The target surface covered by this nanobody consisted mainly of a set of β-strands, flanked by loops and part of a helix. It belongs to a bacterial dinitrogenase iron-molybdenum cofactor biosynthesis protein, of which the sequence shown may be a single domain. All structures and binding effects described here were computed, and only experiments could confirm them.

Target: MQKLKVAFATDNGKTFMGRHFGDADYYHIYEIDENNSELINIIKNTTEEEDIHADPKKAGSIAKLLKQENVQIVVSKIFGPNIKRIKKKFVCILMKQNSIENGIDVIKTNFLTIAEEWEIGENRKHLSL

Starting nanobody: QVQLQESGGGLVQAGGSLRLSCAASGSVSRIYLMGWYRQAPGKQRELVAHSNYGGTTQYADSVKGRFTISRDNAKNTVYLQMNSLKPEDTAVYYCNAVGADSGGEIQEYWGQGTQVTVSS

The two are predicted to dock like this:
């Protein structure tokens, strides 16, 4: 049975926020299959507090941290212009749902479609759900 | 209810080392982030280091190479090894932990702090 690692951009763990994917306070990482979901990890976004100095050691790049966590799927209401780069590394889901709980349900329902998009690799498109 | 208990602070000469530890107790679901912040008199509290459940770490630039964070998920305990200490590291060090309830809502916890004083 295959599971997907999905990161949700959120400020509170309950709802999506109205800012770009990279601006969320937290990224909640779930393992999801057609029937189950489990919150397995959290990443806190610290780049906003330290980006003023343009630090070249920004190992805190969100995309890099999510790759280190083996995230495959990233979910936000808004991605901004960076989606063109982000979709090469992840399946990007533009989420129409307001709550993380409803977002998880929609991902379960569309599980096979999302898994197929992941397998495409760098030529993948984003999804809107 | 989660309580965080720090230990290991104290007075040390510049160039010395200290090891802080912080144990979480109480009614605890999984603690997803554990780490350390510090606050010197008259300054804002700042991140020192944190580690998530999977072992991903982040450090403030001012401590990279000198401080090492580690955690023991089975004991809900986080450690901070502080080497090559400088007078500017003098601060109250606070343990911080982030969990989530069954609905995914963020739950954040703070310790009471432990004093670290580095003399020249």
């Amino acid at each position: 049975m295959q599971k997907l690692k999905v990161a949700f951009a959120t400020d509170n763990g309950k709802t999506f926020m109205g800012r770009h994917f990279g601006d969320a306070d937290y990224y909640h990482i779930y393992e999801i299959d057609e029937n189950n979901s489990e919150l397995i990890n959290i990443i806190k976004n610290t780049t906003e507090e330290e980006d003023i100095h343009a630090d070249p050691k920004k190992a805190g790049s969100i995309a890099k941290l999510l790759k280190q966590e083996n995230v495959q799927i990233v979910v936000s209401k808004i991605f901004g212009p960076n989606i063109k780069r982000i979709k090469k590394k992840f399946v990007c889901i533009l989420m129409k749902q307001n709550s993380i709980e409803n977002g998880i349900d929609v991902i379960k329902t569309n599980f096979l479609t999302i898994a197929e998009e992941w397998e495409i690799g760098e030529n993948r498109k984003h999804l809107s759900l | 209810q989660v309580q965080l208990q720090e230990s290991g602070g104290g007075l040390v000469q510049a160039g010395g080392s200290l090891r802080l530890s912080c144990a979480a107790s109480g009614s605890v679901s999984r603690i997803y982030l554990m780490g350390w912040y510090r606050q010197a008199p008259g300054k804002q509290r700042e991140l020192v280091a944190h580690s998530n459940y999977g072992g991903t770490t982040q450090y403030a630039d001012s401590v990279k190479g000198r401080f090492t964070i580690s955690r023991d998920n089975a004991k809900n305990t986080v450690y901070l090894q502080m080497n090559s200490l400088k007078p500017e590291d003098t601060a109250v060090y606070y343990c911080n932990a982030v969990g989530a309830d069954s609905g995914g809502e963020i739950q954040e916890y703070w310790g009471q702090g432990t004093q670290v004083t580095v003399s020249s």

Residues are numbered sequentially along each chain, without an antibody numbering scheme. In the starting model, the binder's CDR1 lay along the target strand at Leu39 to Lys44, and CDR2 reached from that strand to the helix bearing Leu65 and Glu69. CDR3 met target Asn12, Lys14, Tyr26 and His28, while framework residues touched target Lys44 and Thr46. Every substitution was made in the binder, on the best design so far.

## Candidate 1: CDR1 and CDR3

Tyr32Asp with Ile106Leu gave a far lower predicted affinity than the starting design. Binder Tyr32 had covered target Leu39 through Ile42 and hydrogen-bonded to the Leu39 backbone, while Ile106 had rested against target Asn12, Tyr26 and His28. The variant could not be placed reliably. A short, charged aspartate probably suited the largely hydrophobic strand poorly, though either substitution could have contributed.

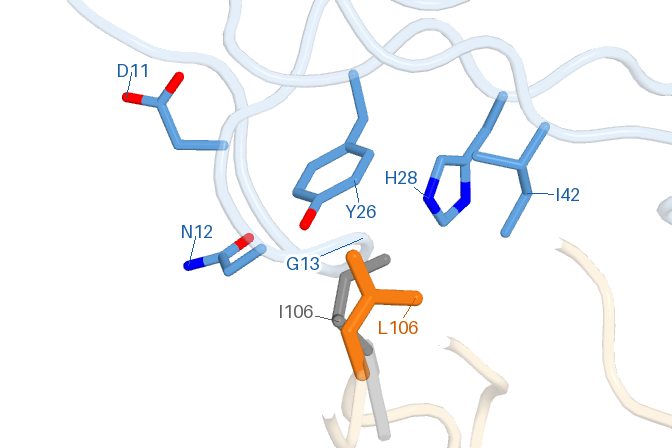
Ile106Leu is shown near target Asn12, Tyr26 and His28, with the old side chain gray, the new one orange and target residues blue. These views use one predicted model apiece and draw its polar contacts as dashes; the text counts only contacts that most of the models share.

## Candidate 2: CDR3

Predicted affinity fell with Val98Ile. The longer side chain settled against target Tyr26, which valine had only grazed, and binder Glu105 gained a salt bridge to target Lys14. However, binder Ile106 lost its contact with Tyr26 and its hold on target Asn12, including a hydrogen bond between backbones. In this setting, the extra bulk may have displaced a more useful neighbor.

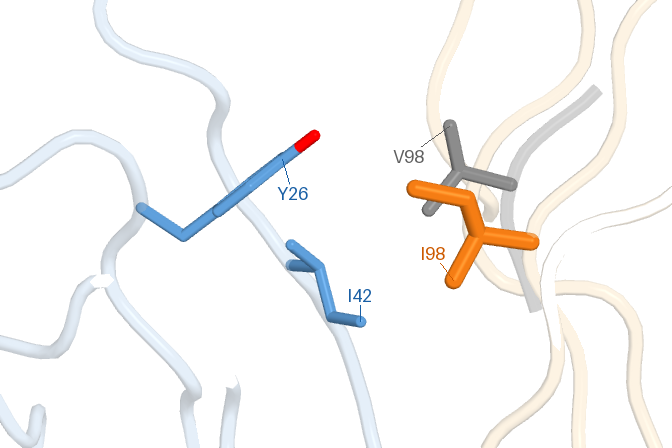
Val98Ile is shown with target Tyr26 and Ile42.

## Candidate 3: CDR1

Tyr32Arg lowered predicted affinity sharply. No dependable binding arrangement emerged to replace the one in which tyrosine lay across target Leu39 to Ile42. Arginine is long and can donate hydrogen bonds, but its flexible, charged side chain was presumably a poor stand-in for an aromatic ring on these nonpolar residues.

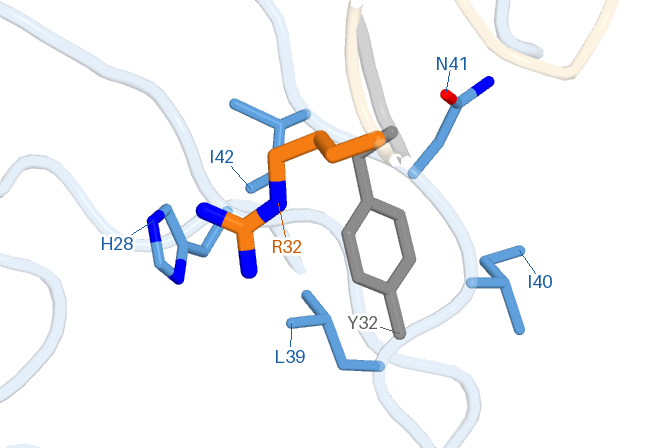
Tyr32Arg, laid onto the earlier design's pose, is shown beside target His28 and Leu39 to Ile42.

## Candidate 4: CDR1

With Tyr32Gln, predicted affinity was lower. Glutamine still touched target Leu39 and Ile42, but gave up Ile40, Asn41 and the hydrogen bond to the Leu39 backbone. Binder Arg30 and Asn52 also lost their hydrogen bonds to this strand, although the Gly54 backbone gained one to target Asn41. The tyrosine therefore seemed to help position its neighbors as well as cover the strand.

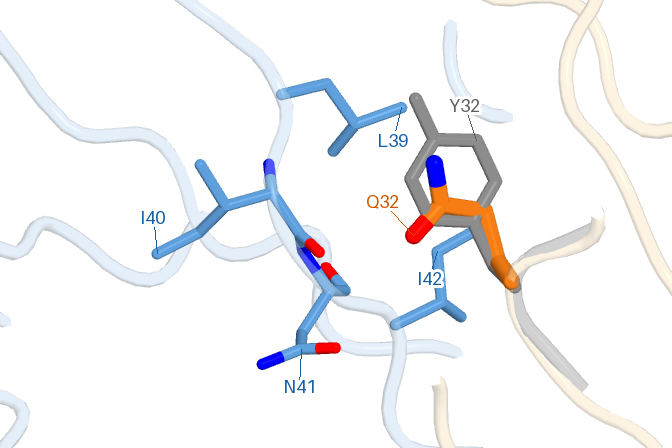
Tyr32Gln is shown against target Leu39, Ile40, Asn41 and Ile42.

## Candidate 5: CDR1 and CDR2

Arg30Leu and His50Trp together left predicted affinity about unchanged. Leucine dropped the arginine's hydrogen bond to the target Ile40 backbone. Tryptophan spread over target Ile43, Lys44 and Thr46 and bonded to the Lys44 backbone, whereas histidine had touched only Lys44.

The binder also shifted, gaining a salt bridge from Glu105 to target Lys14 but losing the hydrogen bonds from Gln58 to target Thr46 and from Ile106 to target Asn12. Gains and losses apparently canceled, and the starting design remained the best so far.

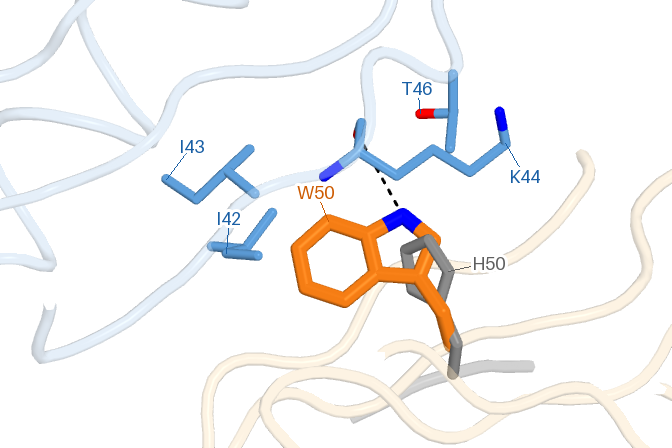
His50Trp is shown with target Ile42, Ile43, Lys44 and Thr46.

## Candidate 6: CDR3

Gly99Arg raised predicted affinity, and this candidate became the best design so far. Neither glycine nor arginine made lasting contact with the target, so the contacts did not explain the gain. Replacing a flexible glycine may have steadied CDR3, but that is conjecture.

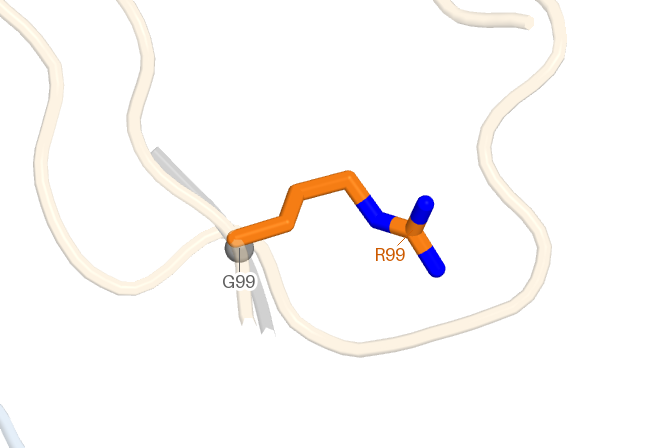
Gly99Arg is shown with no target residue close enough to be drawn.

## Candidate 7: CDR1 and CDR3

The pair Arg30Trp and Gly104Glu had lower predicted affinity than the Gly99Arg design. Tryptophan lost the bond to the target Ile40 backbone and found no stable replacement. Glutamate kept the glycine's faint contact with target Asn12 to Lys14, but not with target His28 or Tyr30. Binder Ile106 also left His28, while the Gly103 backbone gained a hydrogen bond to target Tyr30. The added side chain may have reshaped the loop, though its effect could not be separated from the tryptophan's.

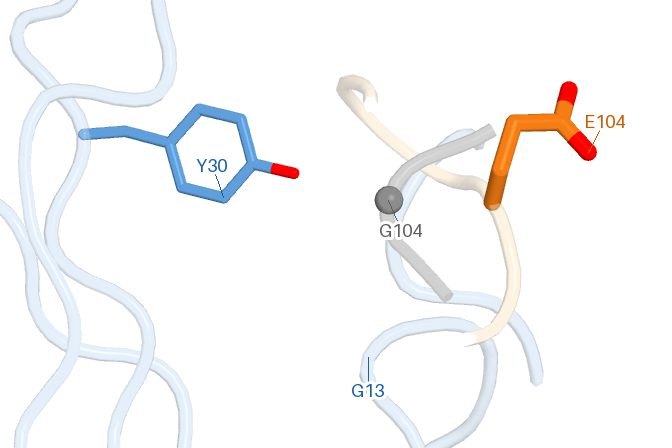
Gly104Glu is shown near target Gly13 and Tyr30.

## Candidate 8: CDR1

Arg30Tyr on its own reduced predicted affinity. Like leucine and tryptophan before it, tyrosine made no persistent contact where arginine had reached the target Ile40 backbone. A long, flexible hydrogen-bond donor seemed more useful here than a ring, at least with the rest of the interface as it then stood.

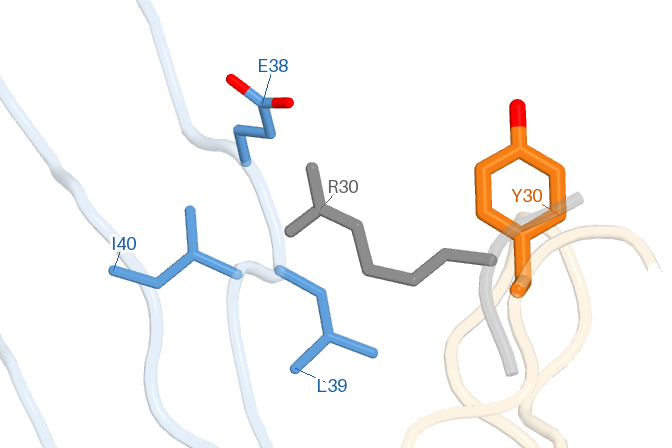
Arg30Tyr is shown near target Glu38, Leu39 and Ile40.

## Candidate 9: CDR2 and CDR3

Predicted affinity was far lower for Tyr53Glu combined with Ile106Leu. Position 53 lost its backbone hydrogen bond to target Asn41 and only brushed Ile40 and Asn41. Leucine kept the side-chain contacts with target Asn12, Tyr26 and His28, but the backbone bond to Asn12 disappeared, as did the bond from binder Arg30 to target Ile40. Loosening both CDR2 and CDR3 could account for the drop, without singling out either substitution.

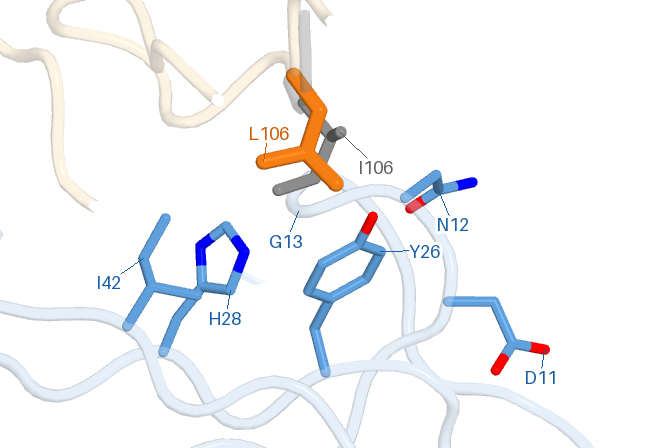
Ile106Leu is shown among target Asn12, Gly13, Tyr26 and His28.

## Candidate 10: CDR2

Tyr53Ile and Gly55Leu brought higher predicted affinity and were carried forward alongside Gly99Arg. Where glycine had made no regular contact, leucine leaned against target Gln68 and its backbone hydrogen-bonded to Glu69. Binder Thr56 added its own backbone bond to Glu69 and a contact with target Leu65.

Isoleucine at 53 only skimmed the strand and lost the backbone bond to target Asn41. Binder Arg30 also let go of target Ile40, and binder Leu33 of target Tyr26. A firmer grip on the helix plausibly outweighed these losses, although neither substitution was tested alone.

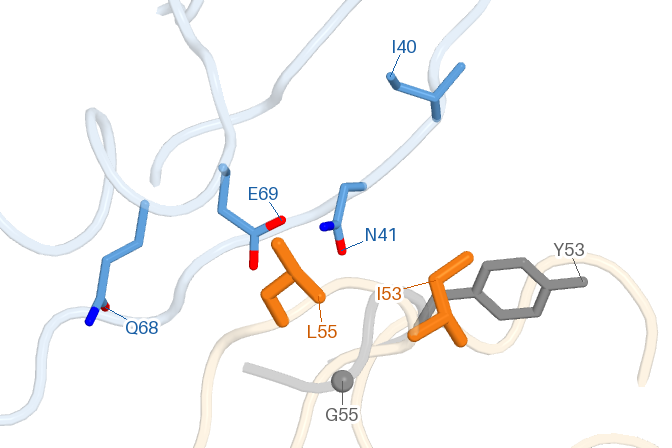
Tyr53Ile and Gly55Leu are shown with target Ile40, Asn41, Gln68 and Glu69.

## Candidate 11: CDR1 and CDR2

Against this updated design, Tyr32Met with Gly54Asn lowered predicted affinity. Methionine, like glutamine earlier, retained only target Leu39 and Ile42, suggesting that hydrophobicity alone could not replace tyrosine's shape and hydroxyl. The new asparagine hydrogen-bonded to target Glu69, and the binder Ile53 backbone regained target Asn41. Yet binder Leu55 and Thr56 lost their backbone bonds to Glu69, so the asparagine may have competed with a better arrangement.

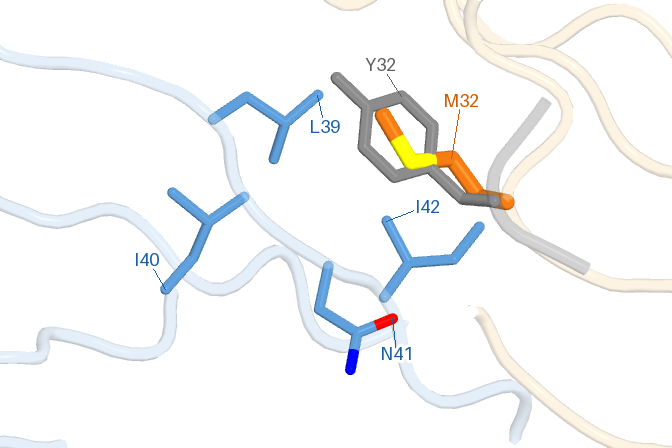
Tyr32Met is shown against target Leu39 to Ile42.

## Candidate 12: CDR1 and CDR3

A large fall in predicted affinity followed Tyr32Val and Glu105Tyr. The original tyrosine had spanned the target strand and the glutamate had rested on target Lys14, but the variant's placement was too uncertain to read new contacts. Valine was probably too short to cover the strand, and removing a negative charge beside the lysine may have added to the cost.

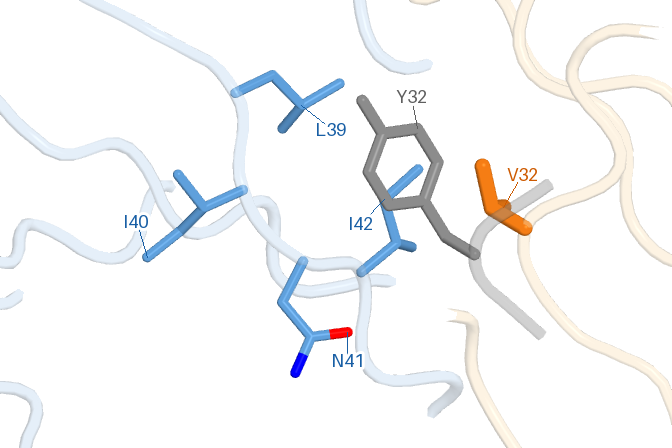
Tyr32Val is shown with target Leu39, Ile40, Asn41 and Ile42.

## Candidate 13: CDR2 and CDR3

Asn52His plus Gly103Lys gave much lower predicted affinity. Binder Asn52 had linked strand and helix by hydrogen-bonding to target Asn41, the Ile42 backbone and Glu69. Histidine instead touched target Ile43 and bonded to the Lys44 backbone, while binder Leu55 lost its bond to Glu69. The ring may have been too bulky for the amide's place. Lysine at 103 made only a glancing contact with target Lys14, a like charge, where glycine had also skirted target Gly13 and Tyr30.

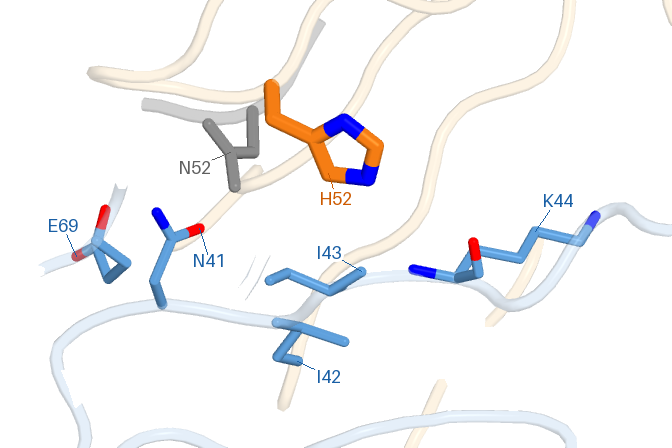
Asn52His is shown with target Asn41 to Lys44 and Glu69.

## Candidate 14: CDR3

Ala100Gly and Gly103Leu cut predicted affinity steeply. Position 100 lost its light touch on target Leu39 and Ile42, and leucine at 103 merely grazed target Gly13 and Lys14. Over in CDR2, binder Asn52 lost its hydrogen bonds to target Asn41 and Ile42, although Ile53 and Thr56 gained contacts. The local changes seemed too small to explain the drop, and an altered CDR3 shape may have affected how the whole binder sat.

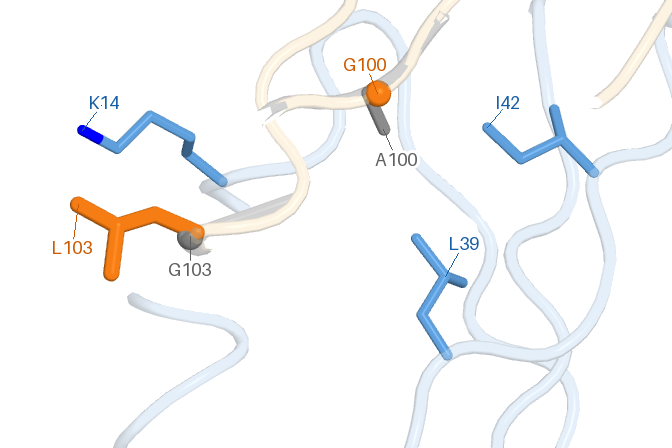
Gly103Leu and Ala100Gly are shown with target Lys14, Leu39 and Ile42.

## Candidate 15: CDR2 and CDR3

For Asn52Phe with Ile106Leu, predicted affinity was far lower. Phenylalanine touched target Ile43 but could form none of the asparagine's side-chain hydrogen bonds. Binder Leu55 lost its bond to target Glu69, and Thr56 came away from target Leu65. Leucine at 106 preserved the isoleucine's contacts, including the backbone bond to target Asn12. That pointed toward position 52 as the likelier cause, though Ile106Leu was never tested alone.

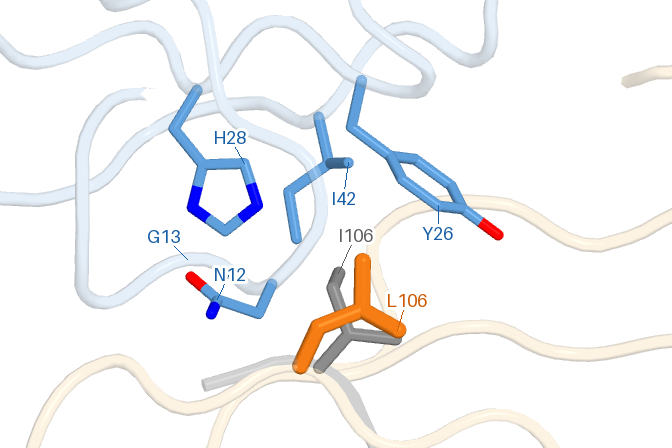
Ile106Leu is shown beside target Asn12, Tyr26, His28 and Ile42.

## Candidate 16: CDR1 and CDR3

Leu33Ile together with Val98Ile produced higher predicted affinity, and both were kept. Isoleucine at 33 held target Ile42, as leucine had, and also reached Lys44, while binder His50 gained contact with target Thr46. Isoleucine at 98 only brushed target Tyr26 and Lys44, and this time binder Ile106 kept its contacts. Since Val98Ile alone had been unfavorable earlier, its effect may have depended on position 33 or the intervening substitutions, or Leu33Ile may have supplied the gain.

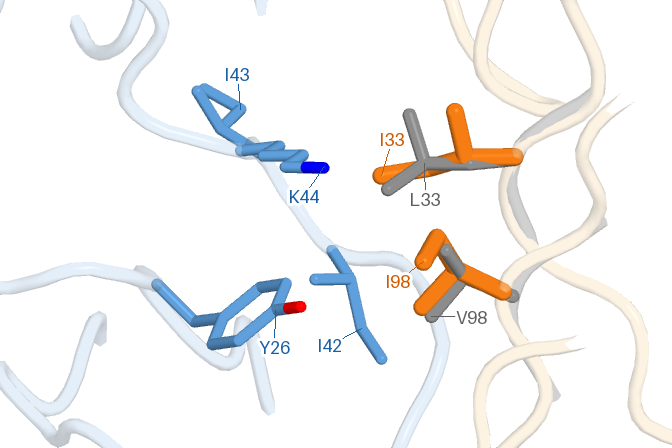
Leu33Ile and Val98Ile are shown with target Tyr26, Ile42, Ile43 and Lys44.

## What the predictions favored

The best design overall was candidate 16, carrying Leu33Ile, Tyr53Ile, Gly55Leu, Val98Ile and Gly99Arg. Its interface was modeled with confidence, and its predicted affinity was far higher than that of the starting nanobody.

Final nanobody: QVQLQESGGGLVQAGGSLRLSCAASGSVSRIYIMGWYRQAPGKQRELVAHSNIGLTTQYADSVKGRFTISRDNAKNTVYLQMNSLKPEDTAVYYCNAIRADSGGEIQEYWGQGTQVTVSS

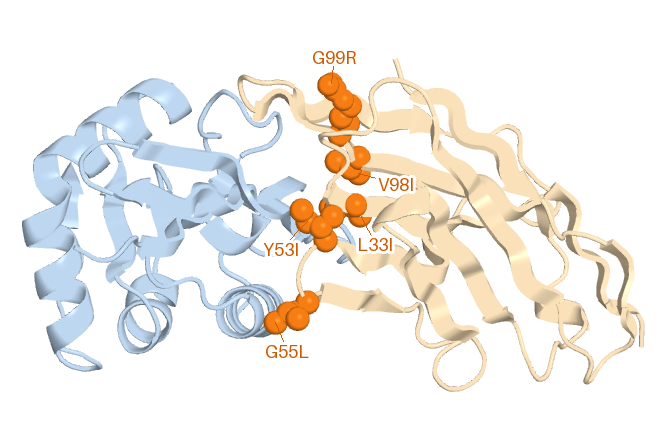
The whole final complex is shown with the target pale blue, the binder pale orange and the side chains that differ from the start as orange spheres.

Along the target's Leu39 to Ile42 strand, the predictions favored tyrosine at binder position 32, offering a broad ring and a hydrogen bond to the backbone. They favored a small amide at 52 to bridge strand and helix. On the helix, the preferred arrangement had Leu55 and Thr56 against target Gln68 and Leu65, with both backbones bonded to Glu69.

Target Lys44 was best surrounded by binder Ile33 and His50, a hydrogen bond from Tyr37 and a salt bridge from Glu108, with binder Leu47 and Gln58 holding nearby target Thr46. In CDR3, the favored design kept hydrophobic Ile106 against target Asn12, Tyr26 and His28, acidic Glu105 beside target Lys14, and Gly104 bonded through its backbone to His28. Arg99 helped for reasons the contacts did not reveal, and Arg30 no longer made its original hydrogen bond.

The clearest thing to avoid was replacing Tyr32, as every charged, polar or aliphatic alternative tried came with lower predicted affinity. Rings at 52, side chains at 103 or 104, and leucine at 106 also accompanied predicted losses, though only in paired substitutions. New contacts tended not to pay when they cost existing backbone hydrogen bonds, unless others formed in their place, as they did on the helix.